# Nanobody mutations at the surface of HPr

An isoleucine on a helix of the target, the phosphocarrier protein HPr from Bacillota, meets two tyrosines of the starting nanobody. The surrounding site combines hydrophobic helical residues with acidic side chains on neighbouring strands. All structures and binding outcomes here are computed, not measured.

Target sequence: MVEEKVIIVNDEGLHARPAARYLQEAIKYQCDITLIKDNVEYDGKSILSILSMGAFKGSEITIRCNGDDEKAALENLKDFIENELH

Starting nanobody: QVQLQESGGGLVQPGGSLRLSCAASGFISDDSYVSWVRQAPGEGREWVSSINLVLDLPYYADSVKGRFTIARDNVKNTLYLLMDSLKSDDTAVYYCAKRVAAGSNSGGRTYWGQGTQVTVSS

Structure prediction before any mutation:
């Protein structure tokens, strides 16, 4: 199990089209992915869970990955959120 | 409990085609996705294709784009993988996997089938 923190930087956050794009990246990995905001855990592979987080620009979230491809998933998802989420 | 059963694997020549089926039973959720994942001998699992049940959009790995098509029949609760232009590199056990969400607060579960063997050899 691995985890890292990221700050949401895009204007829309994890909502609308950015949420769908994040999910498209997350489903490539076999590991369990949990997003954590304000000590609440959300299913990082559920579009309804992600939309319910209220993760807007400036939100600090933790990405937790647990499974065989956990390191690759964490690296790609952190990079995606920091650099490609729009 | 969600149960998945794959079928349709077999031996095929390069350039050939196969249709894999995944029959699902048990609990069904609208906020889930279904995937095909493959594993070649001595290698890790490789994601092949997924369809998100909310977005109803298919996604493919670059290695299969243009050759494979994922489809579903919601009435029969069945997922398909149509594989065309098969190559020896496509030889693997193909698994159907379904993610079922647990709600808004914590992770869902992934259910796996037993796998079906696809062998591409002359």
């Amino acid at each position: 199990m691995v985890e890292e923190k990221v700050i949401i930087v895009n204007d829309e956050g994890l909502h609308a089209r950015p949420a769908a794009r994040y999910l498209q990246e997350a489903i490539k990995y076999q590991c369990d992915i949990t997003l954590i905001k304000d000590n609440v855990e959300y299913d990082g592979k559920s579009i309804l869970s992600i939309l319910s987080m209220g993760a807007f620009k400036g939100s600090e979230i933790t990405i937790r990955c647990n499974g065989d491809d956990e390191k690759a998933a964490l690296e790609n998802l952190k990079d995606f959120i920091e650099n490609e989420l729009h | 409990q969600v149960q998945l059963q794959e079928s349709g694997g077999g031996l095929v020549q390069p350039g050939g085609s196969l249709r894999l089926s995944c029959a699902a039973s048990g609990f069904i959720s609208d906020d889930s996705y279904v995937s095909w994942v493959r594993q070649a001998p001595g290698e890790g699992r490789e994601w092949v294709s997924s369809i998100n049940l909310v977005l109803d959009l298919p996604y493919y790995a670059d290695s299969v784009k243009g050759r494979f098509t994922i489809a579903r029949d919601n009435v029969k609760n069945t997922l398909y993988l149509l594989m065309d232009s098969l190559k020896s590199d496509d030889t693997a056990v193909y698994y159907c996997a379904k993610r079922v969400a647990a709600g808004s607060n914590s992770g869902g579960r992934t259910y796996w089938g037993q796998g079906t063997q696809v062998t591409v050899s002359s």

Numbering runs sequentially along each chain and follows no antibody scheme. Target residues are marked HPr; all others belong to the binder. Each candidate is built on the current lead, initially the starting nanobody.

## 1. Asn52→Val

Predicted affinity with Asn52→Val improves on the current lead. In CDR2, asparagine only grazes HPr Leu23, whereas valine packs against it, probably a better match for this nonpolar spot. Asp31 loses its contacts with HPr Ser46, and Arg99 its salt bridge to HPr Asp32, but the mutation is kept.

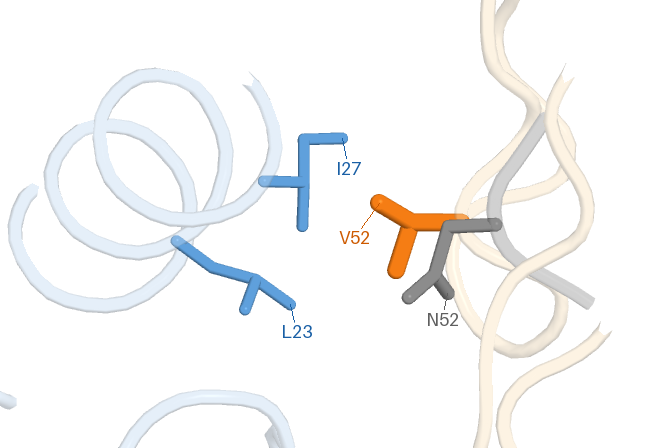
Asn52→Val, with the old side chain gray, the new one orange, and HPr Leu23 and Ile27 blue. In every panel, a dashed line is a polar contact in that particular model; the text goes by what most predictions agree on, which may be fewer bonds.

## 2. Ser50→Phe, Ser106→Tyr

With Ser50→Phe and Ser106→Tyr, predicted binding moves sharply downward. In the lead, CDR2 Ser50 rests on HPr Ile27, and CDR3 Ser106 on HPr Glu41 and Tyr42. Aromatic rings may crowd either site, but the candidate has no reliable pose to inspect and is discarded.

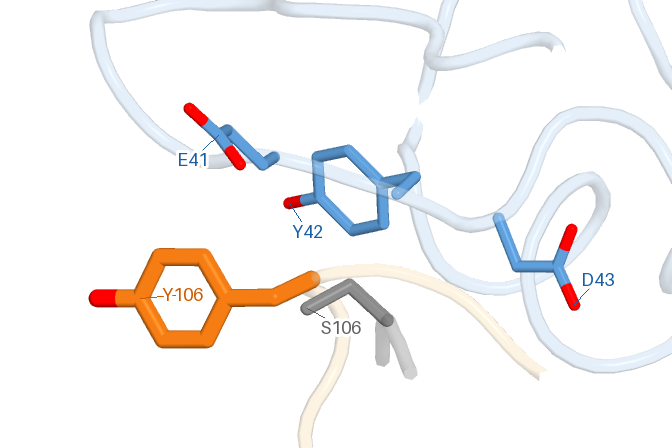
Ser106→Tyr laid onto the earlier pose, beside HPr Glu41, Tyr42 and Asp43.

## 3. Ala101→Pro, Gly107→Val

After Ala101→Pro and Gly107→Val, computed affinity is roughly maintained. Both CDR3 positions previously lacked steady contacts; now proline brushes HPr Asp43 and Ser46, and valine packs against HPr Asp32. Asp31 regains its hydrogen bond to HPr Ser46, but lost contacts at Val37 and Asn105 may offset these gains. Neither mutation is kept.

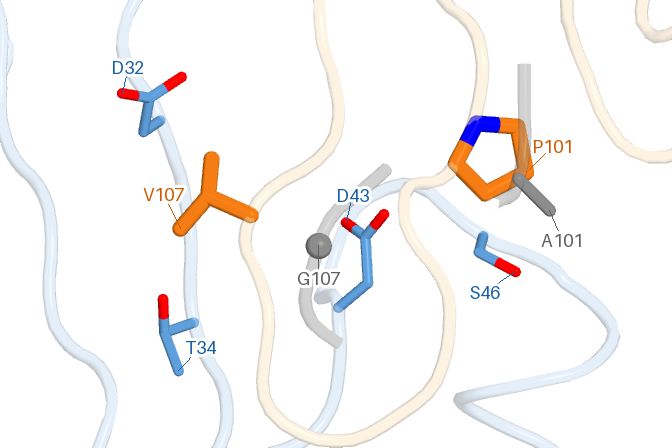
Gly107→Val and Ala101→Pro near HPr Asp32, Thr34, Asp43 and Ser46.

## 4. Arg99→Tyr, Ala101→Pro, Asn105→Arg

In the modelled complex, the candidate with Arg99→Tyr, Ala101→Pro and Asn105→Arg binds about as favorably as the current lead. In CDR3, Tyr99 replaces a salt bridge to HPr Asp43 with a hydrogen bond and packing, and Pro101 meets HPr Ser46. Arg105 loses asparagine's backbone hydrogen bonds to HPr Asp43 and Ser49. The exchanges appear to balance, and the lead stands.

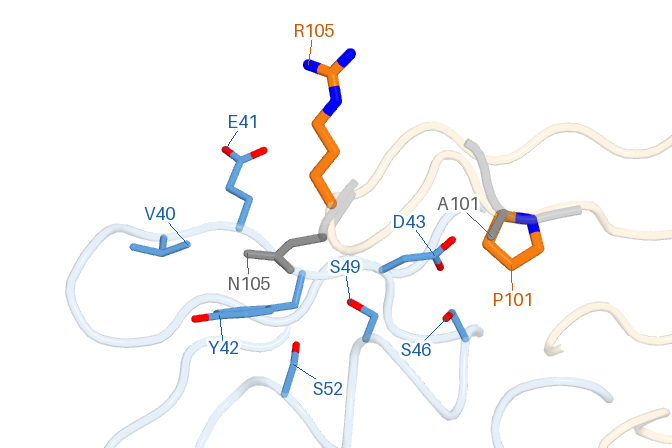
Asn105→Arg and Ala101→Pro near HPr Tyr42, Asp43, Ser46 and Ser49.

## 5. Ser50→Thr, Leu55→Ile

Carrying Ser50→Thr and Leu55→Ile, the binder is expected to attach far less firmly. The original CDR2 residues touch HPr Ile27 and Ala20, respectively. Both replacements branch close to the backbone and may fit poorly, though no dependable pose emerges to show this. Both are dropped.

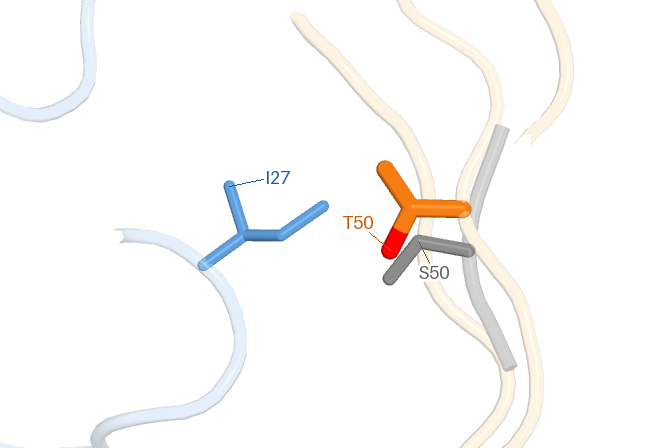
Ser50→Thr beside HPr Ile27.

## 6. Arg99→Tyr, Ser106→Pro, Gly107→Val

The affinity prediction for Arg99→Tyr, Ser106→Pro and Gly107→Val is an improvement over the current lead. Tyr99 again trades the salt bridge for a hydrogen bond to HPr Asp43, and Val107 adds packing against HPr Asp32. Pro106 keeps serine's contacts with HPr Glu41 and Tyr42 and may stiffen CDR3. Only the proline is previously untried, but it could depend on its partners. All three carry forward.

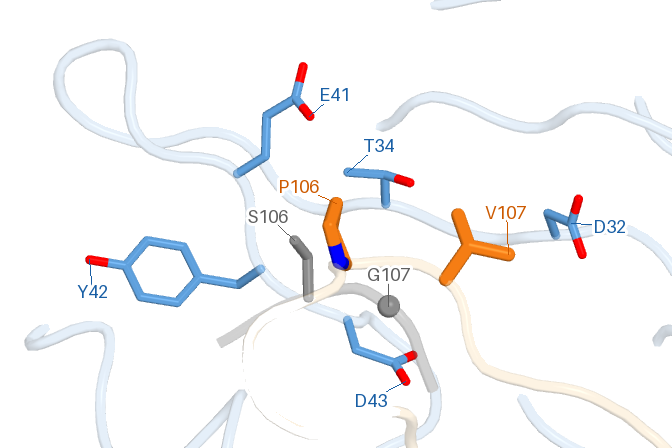
Ser106→Pro and Gly107→Val near HPr Asp32, Glu41 and Tyr42.

## 7. Val54→Leu, Ala101→Pro

Val54→Leu with Ala101→Pro shifts predicted binding upward. CDR2 valine scarcely reaches HPr Ile47, while the longer leucine lies against both HPr Ile47 and Leu48. Pro101 turns a glancing contact with HPr Ser46 into packing. Fuller cover of the hydrophobic pair plausibly helps, although neither mutation is tested alone. Both join the lead.

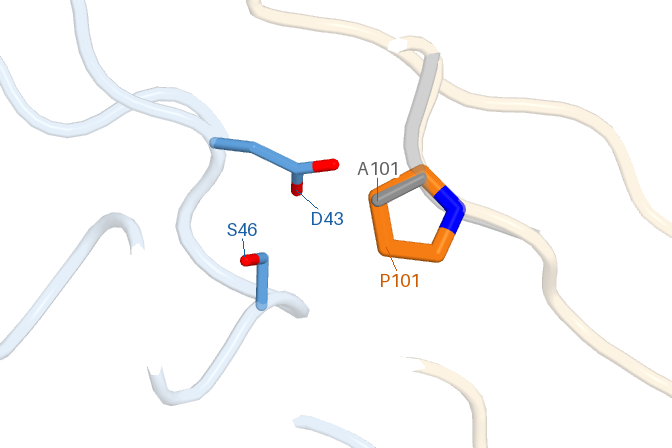
Ala101→Pro beside HPr Asp43 and Ser46.

## 8. Tyr59→Gln, Pro106→Asp

After Tyr59→Gln and Pro106→Asp, computed affinity worsens greatly. CDR2 Gln59 still touches HPr Gln24 but loses tyrosine's contact with HPr Ile27. Asp106 gives up HPr Glu41 and Tyr42 and only skims HPr Asp43, perhaps repelled by this acidic strand. The lead is unchanged.

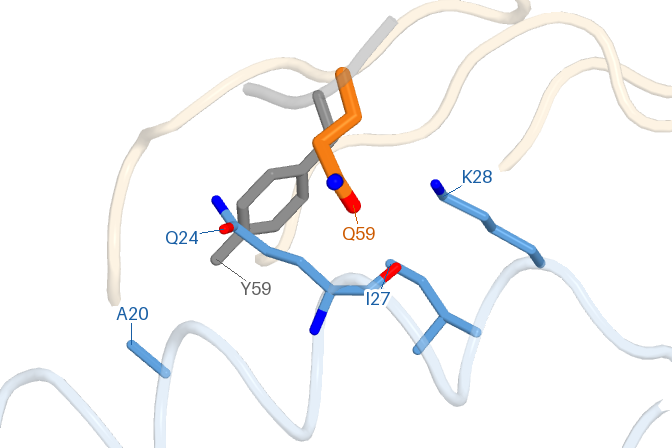
Tyr59→Gln near HPr Ala20, Gln24, Ile27 and Lys28.

## 9. Ser50→Thr, Leu57→Phe

Modelled with HPr, the Ser50→Thr and Leu57→Phe candidate binds far less favorably than the current lead. Threonine still touches HPr Ile27, and CDR2 position 57 has no steady contact either way. Asp31 loses packing with HPr Ser46 and its bond to the HPr Ile47 backbone. The threonine, shared with candidate 5, is suspect, but its own contacts do not explain the drop. Neither mutation is kept.

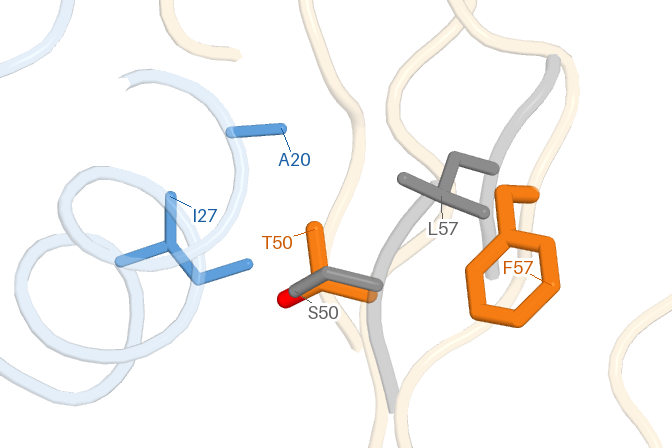
Ser50→Thr and Leu57→Phe with HPr Ala20 and Ile27.

## 10. Asn105→Arg

Carrying Asn105→Arg, the binder is predicted to attach with about equal firmness. Asn105 lost its backbone bonds to HPr in candidate 6, and arginine finds no lasting contact either, which probably explains the indifference. Asparagine stays.

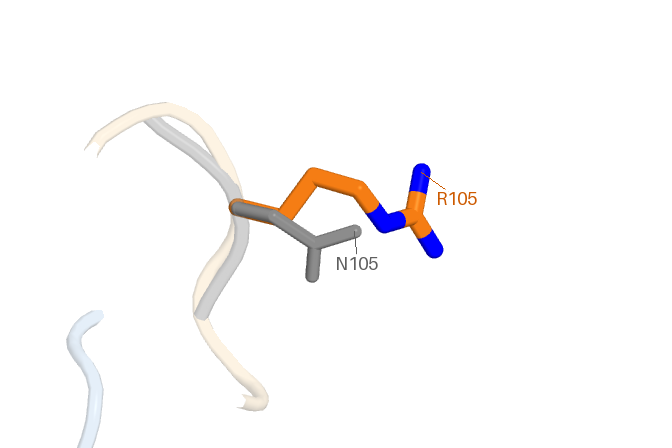
Asn105→Arg, with no HPr residue close enough to draw.

## 11. Asp31→Leu, Leu54→Trp

Predicted affinity with Asp31→Leu and Leu54→Trp declines from the current lead. CDR1 Leu31 still touches HPr Leu48 but cannot make aspartate's hydrogen bonds to HPr Ser46 and the HPr Ile47 backbone. Trp54 exchanges HPr Leu48 for HPr Leu23, where Val52 loses its packing. Both mutations are discarded.

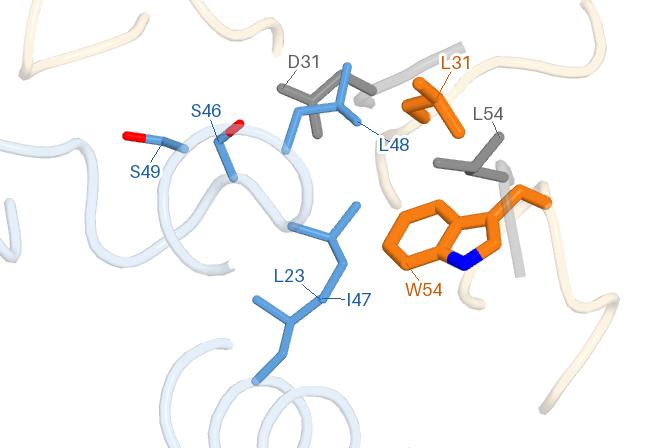
Asp31→Leu and Leu54→Trp near HPr Leu23, Ser46, Ile47 and Leu48.

## 12. Tyr59→Leu, Tyr99→Phe

Tyr59→Leu with Tyr99→Phe sends predicted binding steeply downward. The first removes the ring lying against HPr Gln24 and Ile27; the second removes a hydroxyl suited to bonding with HPr Asp43. No trustworthy pose results, and either loss could be responsible. Both tyrosines stay.

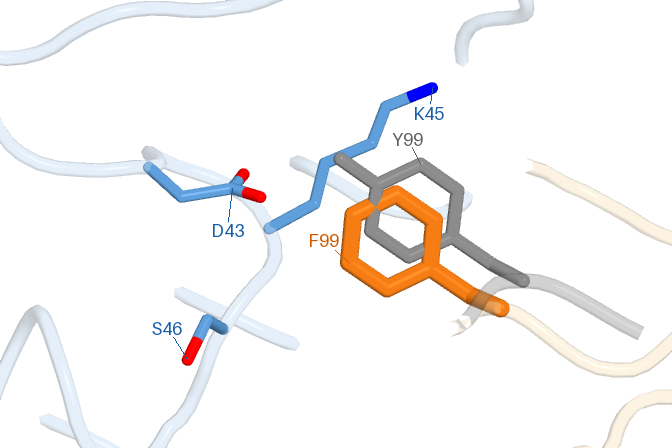
Tyr99→Phe beside HPr Asp43, Lys45 and Ser46.

## 13. Tyr59→Gln, Val107→His

After Tyr59→Gln and Val107→His, computed affinity is much worse. Histidine retains the contact with HPr Asp32 and adds a hydrogen bond to HPr Thr34, while glutamine again loses HPr Ile27. The parallel with candidate 8 suggests, without proving, that the Tyr59 ring matters. The lead stands.

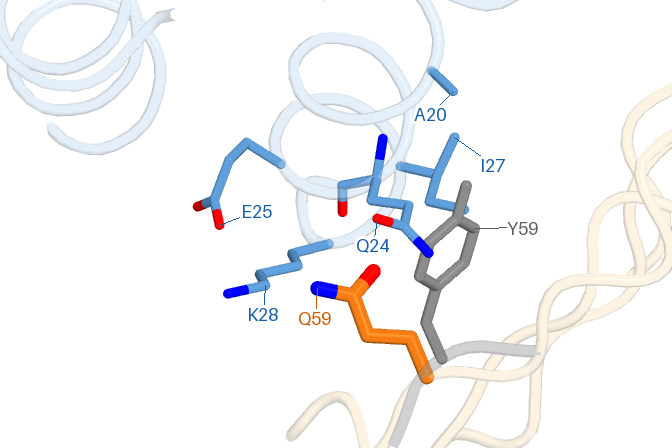
Tyr59→Gln near HPr Gln24, Glu25, Ile27 and Lys28.

## 14. Asp31→Leu

In the modelled complex, the Asp31→Leu candidate binds less favorably than the current lead. Packing against HPr Leu48 survives, but the hydrogen bonds to HPr Ser46 and Ile47 vanish. This mutation is therefore costly even without Trp54, probably because those polar groups lose their partner. Aspartate is retained.

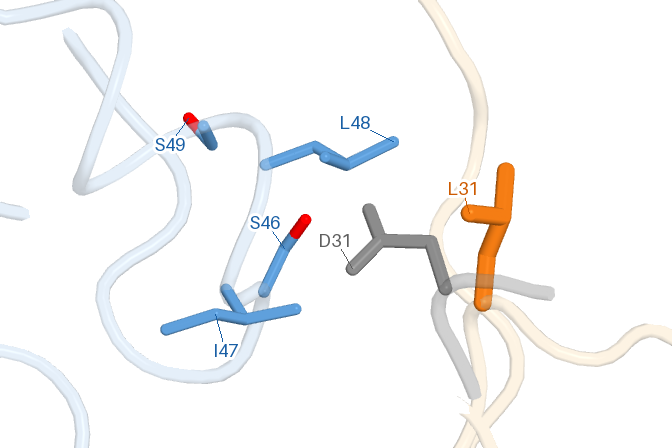
Asp31→Leu beside HPr Ser46, Ile47, Leu48 and Ser49.

## 15. Val52→Leu, Pro106→Lys

Carrying Val52→Leu and Pro106→Lys, the binder is expected to attach much less firmly. Leu52 keeps HPr Leu23 and also reaches HPr Ile47, but Lys106 loses the packing against HPr Glu41 and Tyr42. Aspartate lost it too, so shape may matter more than charge at 106, though crowding by leucine remains possible. Both are dropped.

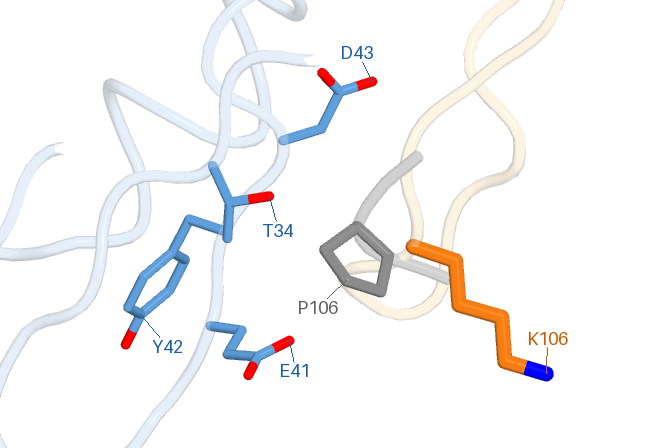
Pro106→Lys near HPr Thr34, Glu41, Tyr42 and Asp43.

## 16. Tyr33→Phe, Gly103→Pro

Predicted affinity with Tyr33→Phe and Gly103→Pro improves over the current lead. CDR1 Phe33 lies against HPr Ile27 and Lys45 as tyrosine did, and position 103 has no stable contact before or after. Contacts do not explain the gain; shedding a hydroxyl or stiffening CDR3 might. Both carry forward.

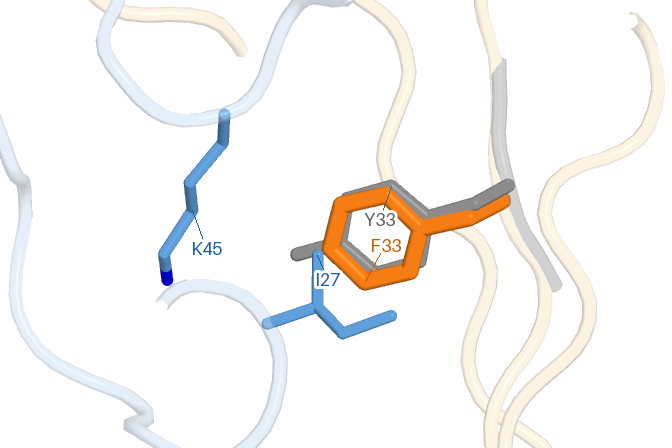
Tyr33→Phe beside HPr Ile27 and Lys45.

## 17. Ile28→Thr

Ile28→Thr moves predicted binding in no clear direction. Neither side chain at this CDR1 position steadily touches HPr, so the added polarity likely matters little to the interface. The mutation is not kept.

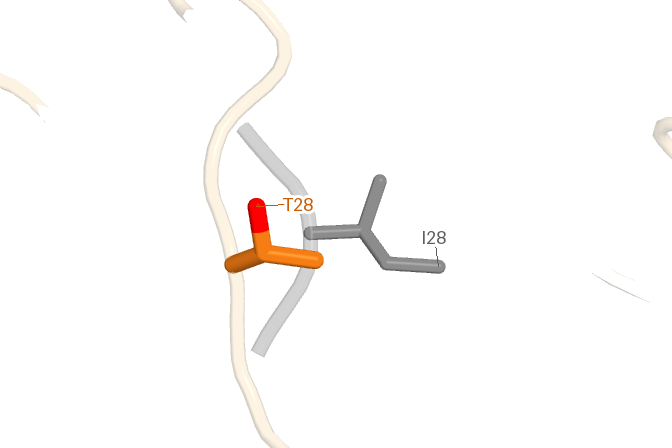
Ile28→Thr, with no HPr residue close enough to draw.

## What HPr wants from a binder

Candidate 16 is the best overall, with far better predicted binding than the start. It carries Tyr33→Phe, Asn52→Val, Val54→Leu, Arg99→Tyr, Ala101→Pro, Gly103→Pro, Ser106→Pro and Gly107→Val.

Final sequence: QVQLQESGGGLVQPGGSLRLSCAASGFISDDSFVSWVRQAPGEGREWVSSIVLLLDLPYYADSVKGRFTIARDNVKNTLYLLMDSLKSDDTAVYYCAKYVPAPSNPVGRTYWGQGTQVTVSS

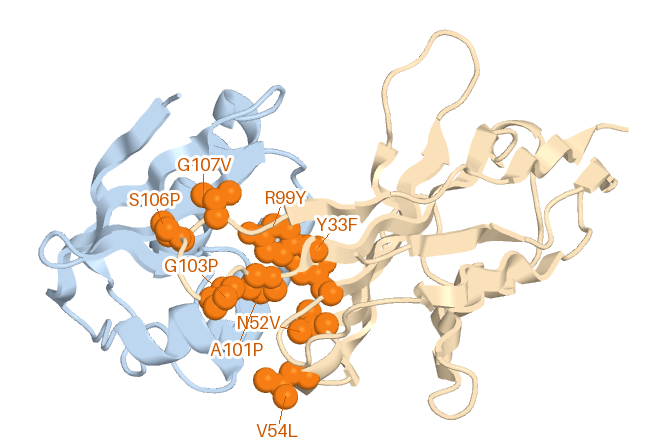
The final complex, with HPr pale blue, the binder pale orange and mutated side chains as orange spheres.

The predictions favor nonpolar cover for the target's helices: Val52 on HPr Leu23, Leu54 on HPr Ile47 and Leu48, Leu55 on HPr Ala20, and Phe33 with the small Ser50 on HPr Ile27. They also favor tyrosine at 59, which in the confidently modelled final complex packs against HPr Gln24 and Lys28 and hydrogen-bonds to HPr Glu25 and Lys28. Framework Arg45 and Trp47 add contacts with HPr Gln30 and Lys28, respectively.

The favored polar partners are Asp31, accepting hydrogen bonds from HPr Ser46 and the HPr Ile47 backbone, and Tyr99, bonding to HPr Asp43. Elsewhere in CDR3, compact, uncharged residues fare best: Pro101 on HPr Ser46, Pro106 on HPr Glu41 and Tyr42, and Val107 on HPr Asp32.

The predictions argue directly against leucine at 31. They also disfavor enlarging Ser50, removing the ring at 59 or placing a charge at 106, although those warnings rest on paired mutations.